The target is the dinitrogenase iron-molybdenum cofactor protein from Desulfovibrionales, or possibly one domain of it.

Target sequence: MMKDERGRQVLVVVQDGQVAPRFDLALEVVMSRDDADSVRTLILAQNSAEKLCHLILESGIDAVICGGIEEEHHQFLAWKKVKITDNVIGPMEWALDRWKAGLLKPGDIFERCVGWTASSHGES

Starting minibinder sequence: PPKEKIDEERYEKLKMNYFYYYDQGEDEKFREKVRRSELRRLGLSEEAIEEVMKRLKKDLEEYIKRKEAEEAAQ

The two are predicted to dock like this:
Amino acid sequence: MMKDERGRQVLVVVQDGQVAPRFDLALEVVMSRDDADSVRTLILAQNSAEKLCHLILESGIDAVICGGIEEEHHQFLAWKKVKITDNVIGPMEWALDRWKAGLLKPGDIFERCVGWTASSHGES
Amino acid sequence: PPKEKIDEERYEKLKMNYFYYYDQGEDEKFREKVRRSELRRLGLSEEAIEEVMKRLKKDLEEYIKRKEAEEAAQ
């Protein structure tokens, strides 16, 4: 497969500098490549999971980083060979850096975003 | 074969995610739907998924009560 020999293209759904909580409501996406430091930001005219899925495919995106995503869209993108890393919580740059390092996994949390676990409940 | 239980380390991560999205004001139906999808992709049986969701909802209720008690004490 020839796509593995070019730099892999990633799209992150973004809200207020964070990975957006919902794929279907995102109005901002950031695109990058695993072999580049630059990013490209695109502001969407309207939130639509269906339109975002089509944008992903038309743009040649190989991987998606997002928060919550409905199973229908997850399955659609997976069937189109787009790798999805969902339920990510944290700053967009942190998530992107971890993805480029091959370390980002579904459900990963940037610890400083969720300090409540350490501060508001006994640590046990 | 489908898994009948989730490992506790994974559960704690799921719980942290569940609480975070609640704190962000995410719609409850959406949060539960997405969590069920995630559990299904981890290979859990439908019975195990329901048990984990029941556990998550109970833990969230306790979390909410603690937050409310802390706010009232300020």

Every structure here, and every gain, loss or lack of change, is a computational estimate rather than a measurement.

## Mutant 1: M16F + D23F + E38Y

In the binder's first helix, M16 packs against target I109, W116 and T117, while D23 only grazes W116. In its second helix, E38 hydrogen-bonds to target N87.

The mutant ranks about level with the starting design, which remains the current lead. F16 lies against target I89, I109 and C113, and F23 finds no lasting partner. Y38 packs on N87 and P106 and hydrogen-bonds to the P106 backbone. The three substitutions may each be neutral, or their effects may cancel.

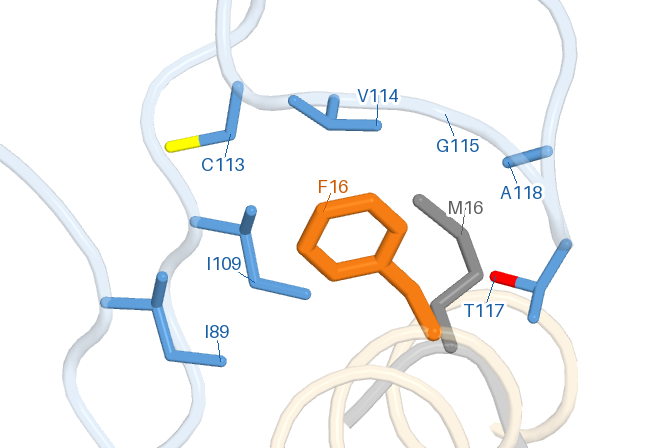
M16F near target I89, I109 and C113, with the old side chain in gray, the new one in orange and target residues in blue. In every panel, a dashed line is a polar contact in that particular model; the text follows the consensus of the predictions, so the two can differ.

## Mutant 2: E38F

Binder E38, the hydrogen-bonding partner of target N87, now changes alone.

Predicted affinity is higher, and E38F becomes the current lead. The ring rests against target D86, N87 and P106. It probably covers this patch better than glutamate does, and removes a negative charge from beside D86. Tyrosine's failure to help in mutant 1 could reflect either its hydroxyl or the accompanying substitutions.

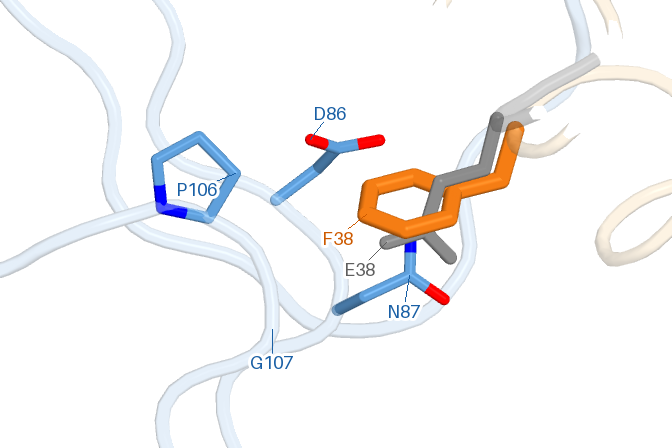
E38F beside target D86, N87 and P106.

## Mutant 3: F30V

F30, in the binder's second helix, packs against target R22 and G68.

This mutant is inferior by the score and is dropped. V30 touches only R22, and binder D27 loses its salt bridge to that arginine. Valine is short and branches close to the backbone, so it likely lacks the reach to fill this site.

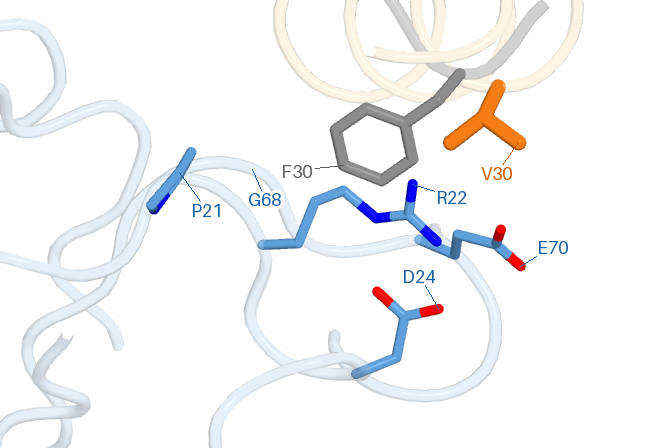
F30V among target R22, D24, G68 and E70.

## Mutant 4: S37R

Further along the same helix, binder S37 hydrogen-bonds to target E71.

S37R ranks far worse, so the current lead stands. The complex cannot be modelled with confidence, leaving no reliable contacts to interpret. Although arginine complements glutamate in charge, it may be too bulky here or may crowd the binder's nearby R40 and R41.

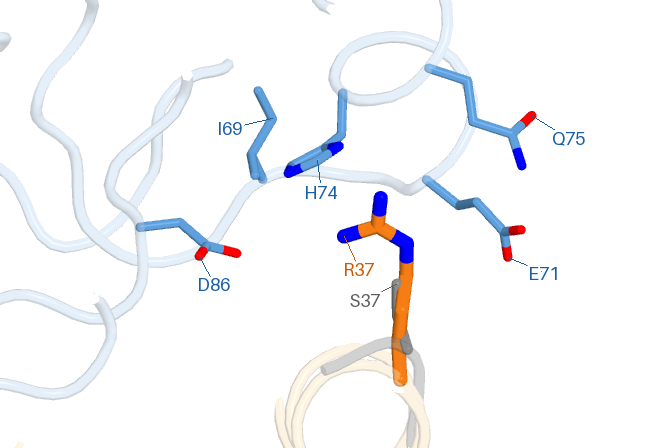
S37R near target I69, E71 and H74.

## Mutant 5: R41T

R41, also in the binder's second helix, forms salt bridges with target E71 and D86 and lies against H74.

The substitution is expected to reduce affinity sharply and is not kept. T41 makes no persistent contact, and binder S37 loses its hydrogen bond to E71. Binder R40 picks up a salt bridge to E71, apparently without making up the loss. Threonine seems to lack both the length and the charge this acidic site calls for.

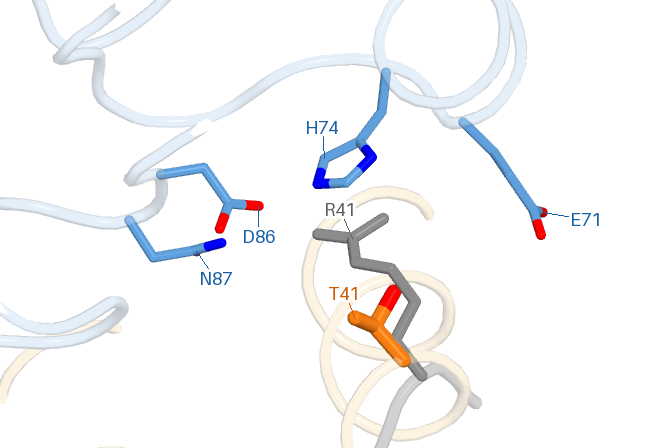
R41T facing target E71, H74 and D86.

## Mutant 6: N17R

In the binder's first helix, N17 packs on target I89 and hydrogen-bonds to the backbone of N87.

The mutant is expected to be a much weaker binder and is discarded. R17 stretches across target I89, G107 and I109 and hydrogen-bonds to the G107 backbone. Binder Y21 loses its hydrogen bond to the target G68 backbone, and binder E26 its salt bridge to R22. A plausible cost is burying a charge between two isoleucines, with no acidic partner to offset it.

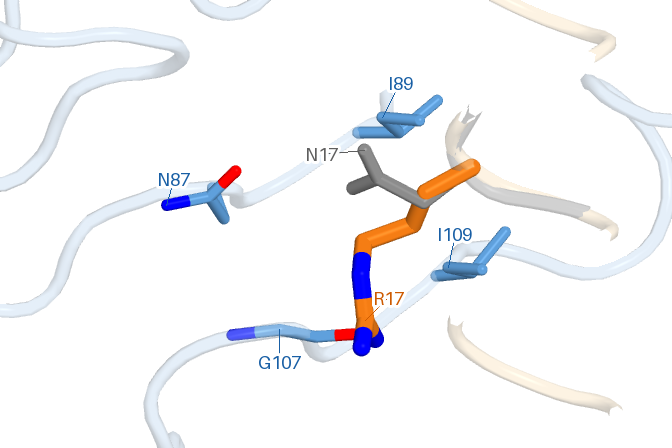
N17R among target N87, I89, G107 and I109.

## Mutant 7: N17I

The same binder asparagine, touching target N87 and I89, changes to isoleucine.

N17I is far superior by the score and joins E38F in the current lead. I17 packs on target I89, G107 and I109, while binder Y21 now lies against N87 and hydrogen-bonds to the V88 backbone.

Arginine reaches the same residues as isoleucine, and both mutants lose the same Y21 and E26 interactions. The difference therefore probably lies in the side chain itself: a compact hydrocarbon suits this nonpolar patch, and a long charged group does not.

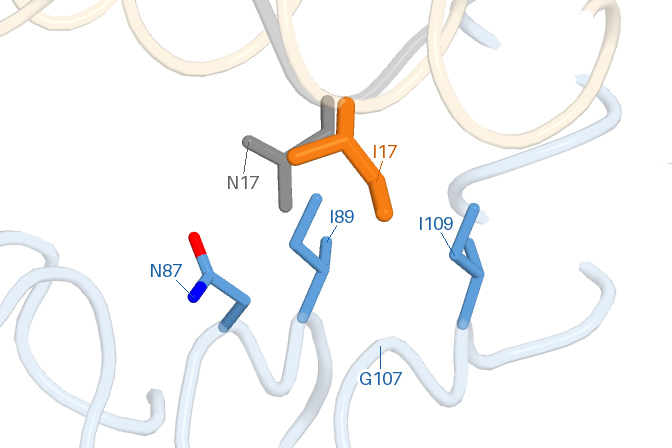
N17I among target N87, I89, G107 and I109.

## Mutant 8: L14I

L14, in the binder's first helix, has no regular contact with the target.

L14I ranks worse and is left behind. I14 makes no lasting contact either. Binder Y21 moves from target N87 and V88 back to G68, and binder E26 regains R22, but these shifts do not clearly explain the result. Isoleucine may fit the binder's own helix less well than leucine.

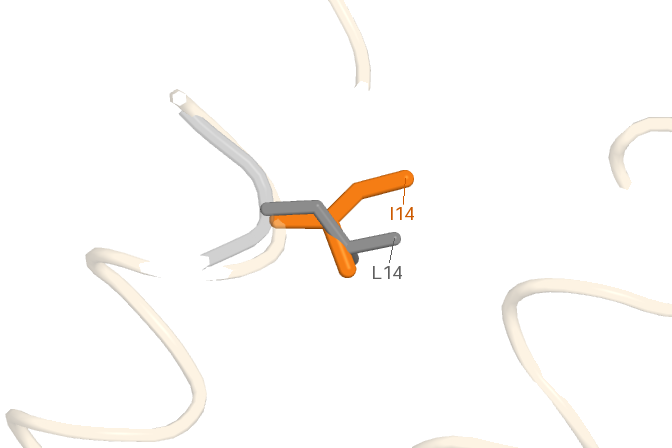
L14I, with no target residue close enough to be drawn.

## Mutant 9: E26V + K33R + R35M

E26, in the loop between the binder's first two helices, only brushes target R22. In the second helix, K33 forms a salt bridge with target E70, and R35 hydrogen-bonds to N87.

Together the substitutions are expected to enhance affinity, and all three enter the current lead. V26 packs on R22, R33 keeps the E70 salt bridge, and M35 has no stable target contact. Binder I17 gains contact with N87, while binder Y21 hydrogen-bonds to N87 and the G68 backbone, giving up V88 and I89. Better packing around R22 or N87 could be responsible, but no single substitution can be credited.

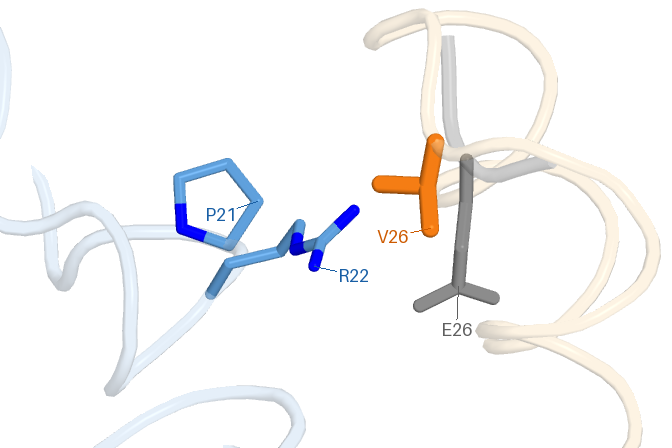
E26V beside target P21 and R22.

## Mutant 10: Y20I

Y20, in the binder's first helix, rests on target I89.

Predicted affinity is essentially unchanged, and tyrosine stays. I20 keeps I89 and adds W116, while binder I17, Q24 and V34 lose contact with target N87, P21 and I69, respectively. Nonpolar contact with I89 seems to be enough here, with or without a ring.

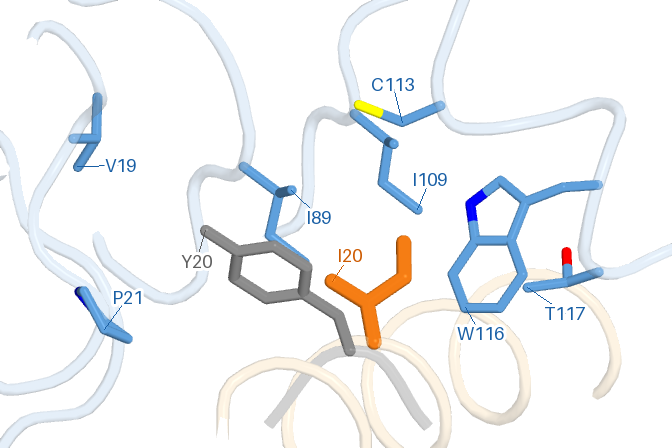
Y20I near target P21, I89 and W116.

## Mutant 11: R41A

In the current lead, binder R41 packs against and hydrogen-bonds to target H74, and forms a salt bridge with D86.

Predicted affinity is much lower, so arginine is retained. A41 does not engage the target, and the binder shifts position. Binder M16 loses target V114, and I17 loses N87 and G107. These effects on the other helix suggest that R41 helps hold the whole binder in place.

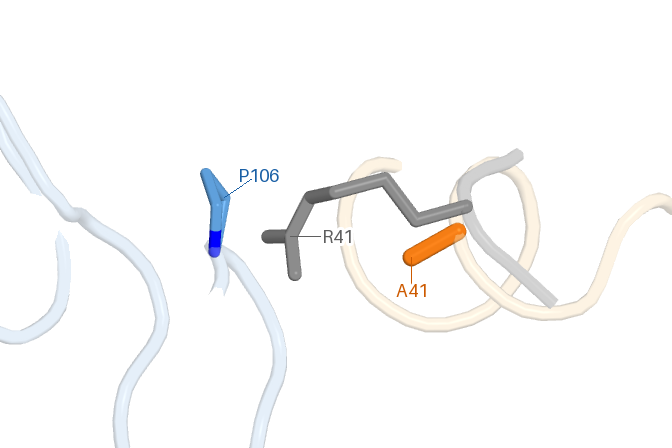
R41A near target P106, with the old binder laid onto the new pose.

## Mutant 12: R41Y

Binder R41, paired with target H74 and D86, changes to tyrosine.

This mutant is far inferior by the score and is set aside. No trustworthy binding arrangement emerges for it. Taken with threonine and alanine, it suggests that neither bulk nor a hydroxyl can replace arginine's long, positively charged side chain.

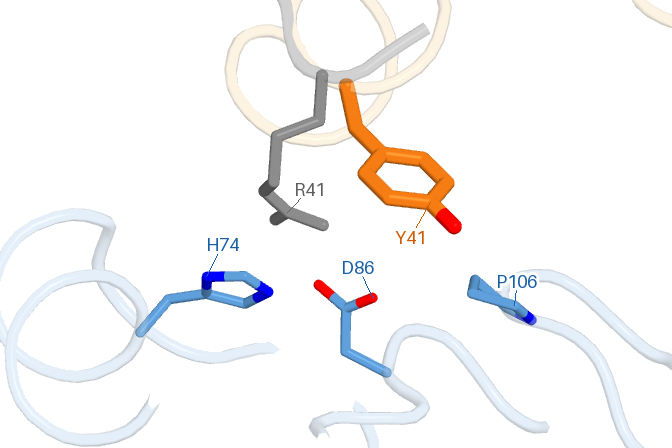
R41Y near target H74, D86 and P106, with the mutant laid onto the earlier design's pose.

## Mutant 13: D27E

D27, in the binder's loop, forms a salt bridge with target R22.

The mutant ranks about the same, and the current lead keeps aspartate. E27 makes only marginal contact with R22. The salt bridge may therefore contribute little, as is common for charge pairs exposed to water.

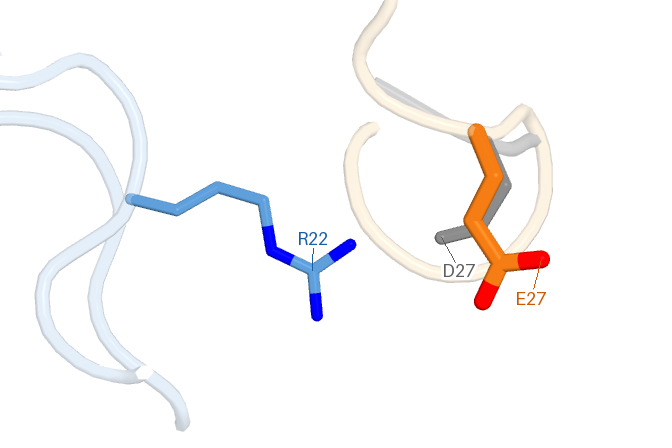
D27E beside target R22.

## Mutant 14: F19L

F19 sits in the binder's first helix and makes no consistent target contact.

The score is indifferent to F19L, which is not adopted. L19 also stays clear of the target, so the interface probably has little use for a ring here.

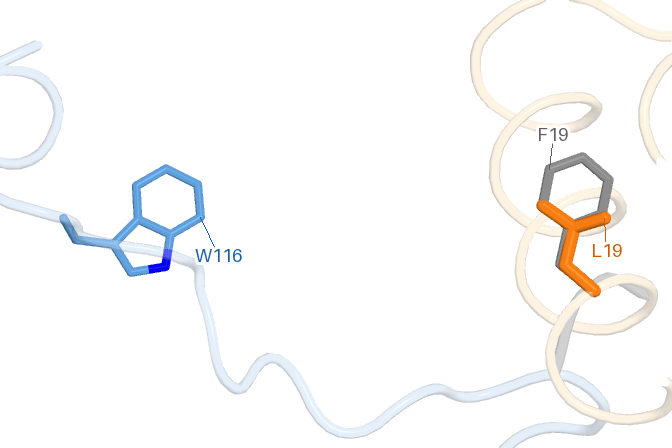
F19L near target W116.

## Mutant 15: F19N + R33K + S37G

Binder F19 is off the interface, R33 forms a salt bridge with target E70, and S37 packs against E71.

The mutant is expected to bind about as well as the current lead, which stays in place. N19 has no regular partner, K33 preserves the salt bridge, and G37 hardly meets E71. Binder R41 takes over the E71 salt bridge from R40. Unless opposing effects cancel, position 33 accepts either positive residue, and position 37 tolerates shrinking better than it does growing to arginine.

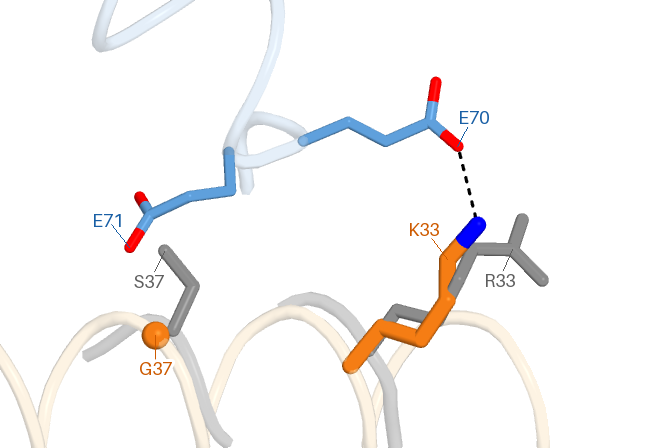
R33K and S37G beside target E70 and E71.

## Mutant 16: F30M

In the current lead, binder F30 packs against target R22, D24, G68 and E70.

Predicted affinity is comparable, and phenylalanine is retained. M30 keeps R22 and E70 but loses D24 and G68. Since methionine holds its ground where valine does not, reach probably matters more here than aromaticity.

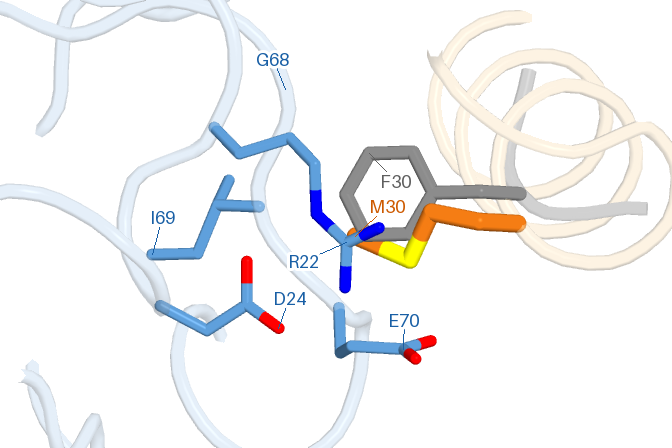
F30M among target R22, D24, G68 and E70.

## The resulting design

The best design overall is mutant 9, carrying N17I + E26V + K33R + R35M + E38F. It ranks far better than the starting design, and its interface is predicted with confidence.

Final sequence: PPKEKIDEERYEKLKMIYFYYYDQGVDEKFRERVMRSFLRRLGLSEEAIEEVMKRLKKDLEEYIKRKEAEEAAQ

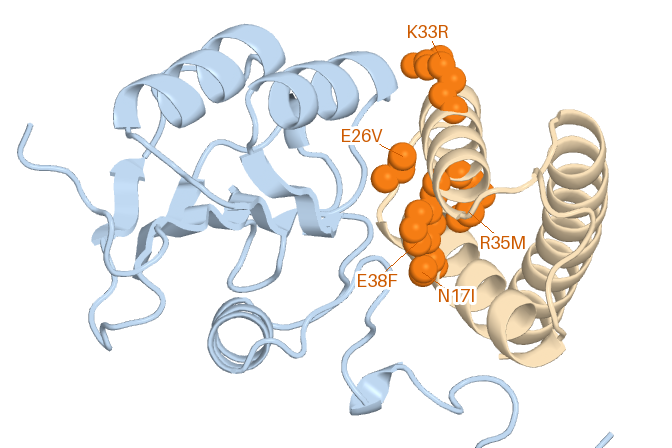
The final complex, with the target in pale blue, the binder in pale orange and side chains that differ from the start as orange spheres.

## What this target wants from a binder

The predictions favor nonpolar packing on the target's loops, anchored by a well-placed positive charge. Binder position 17 prefers a compact hydrophobic residue such as isoleucine against target I89, G107 and I109. Position 38 does well with phenylalanine over N87 and P106, and position 41 needs arginine, reaching H74 and D86. Position 30 wants a long nonpolar side chain, phenylalanine or methionine, against R22 and E70.

Around these, binder M16, Y20, Y21, V26 and V34 add packing, while R33 and R40 pair with target E70 and E71. Positions 19, 20 and 27 accept the alternatives tried, and position 33 appears to take lysine or arginine.

The predictions argue against replacing R41, shortening position 30 to valine, or placing arginine at 17 or 37. They also disfavor isoleucine at 14, even though that position lies off the interface.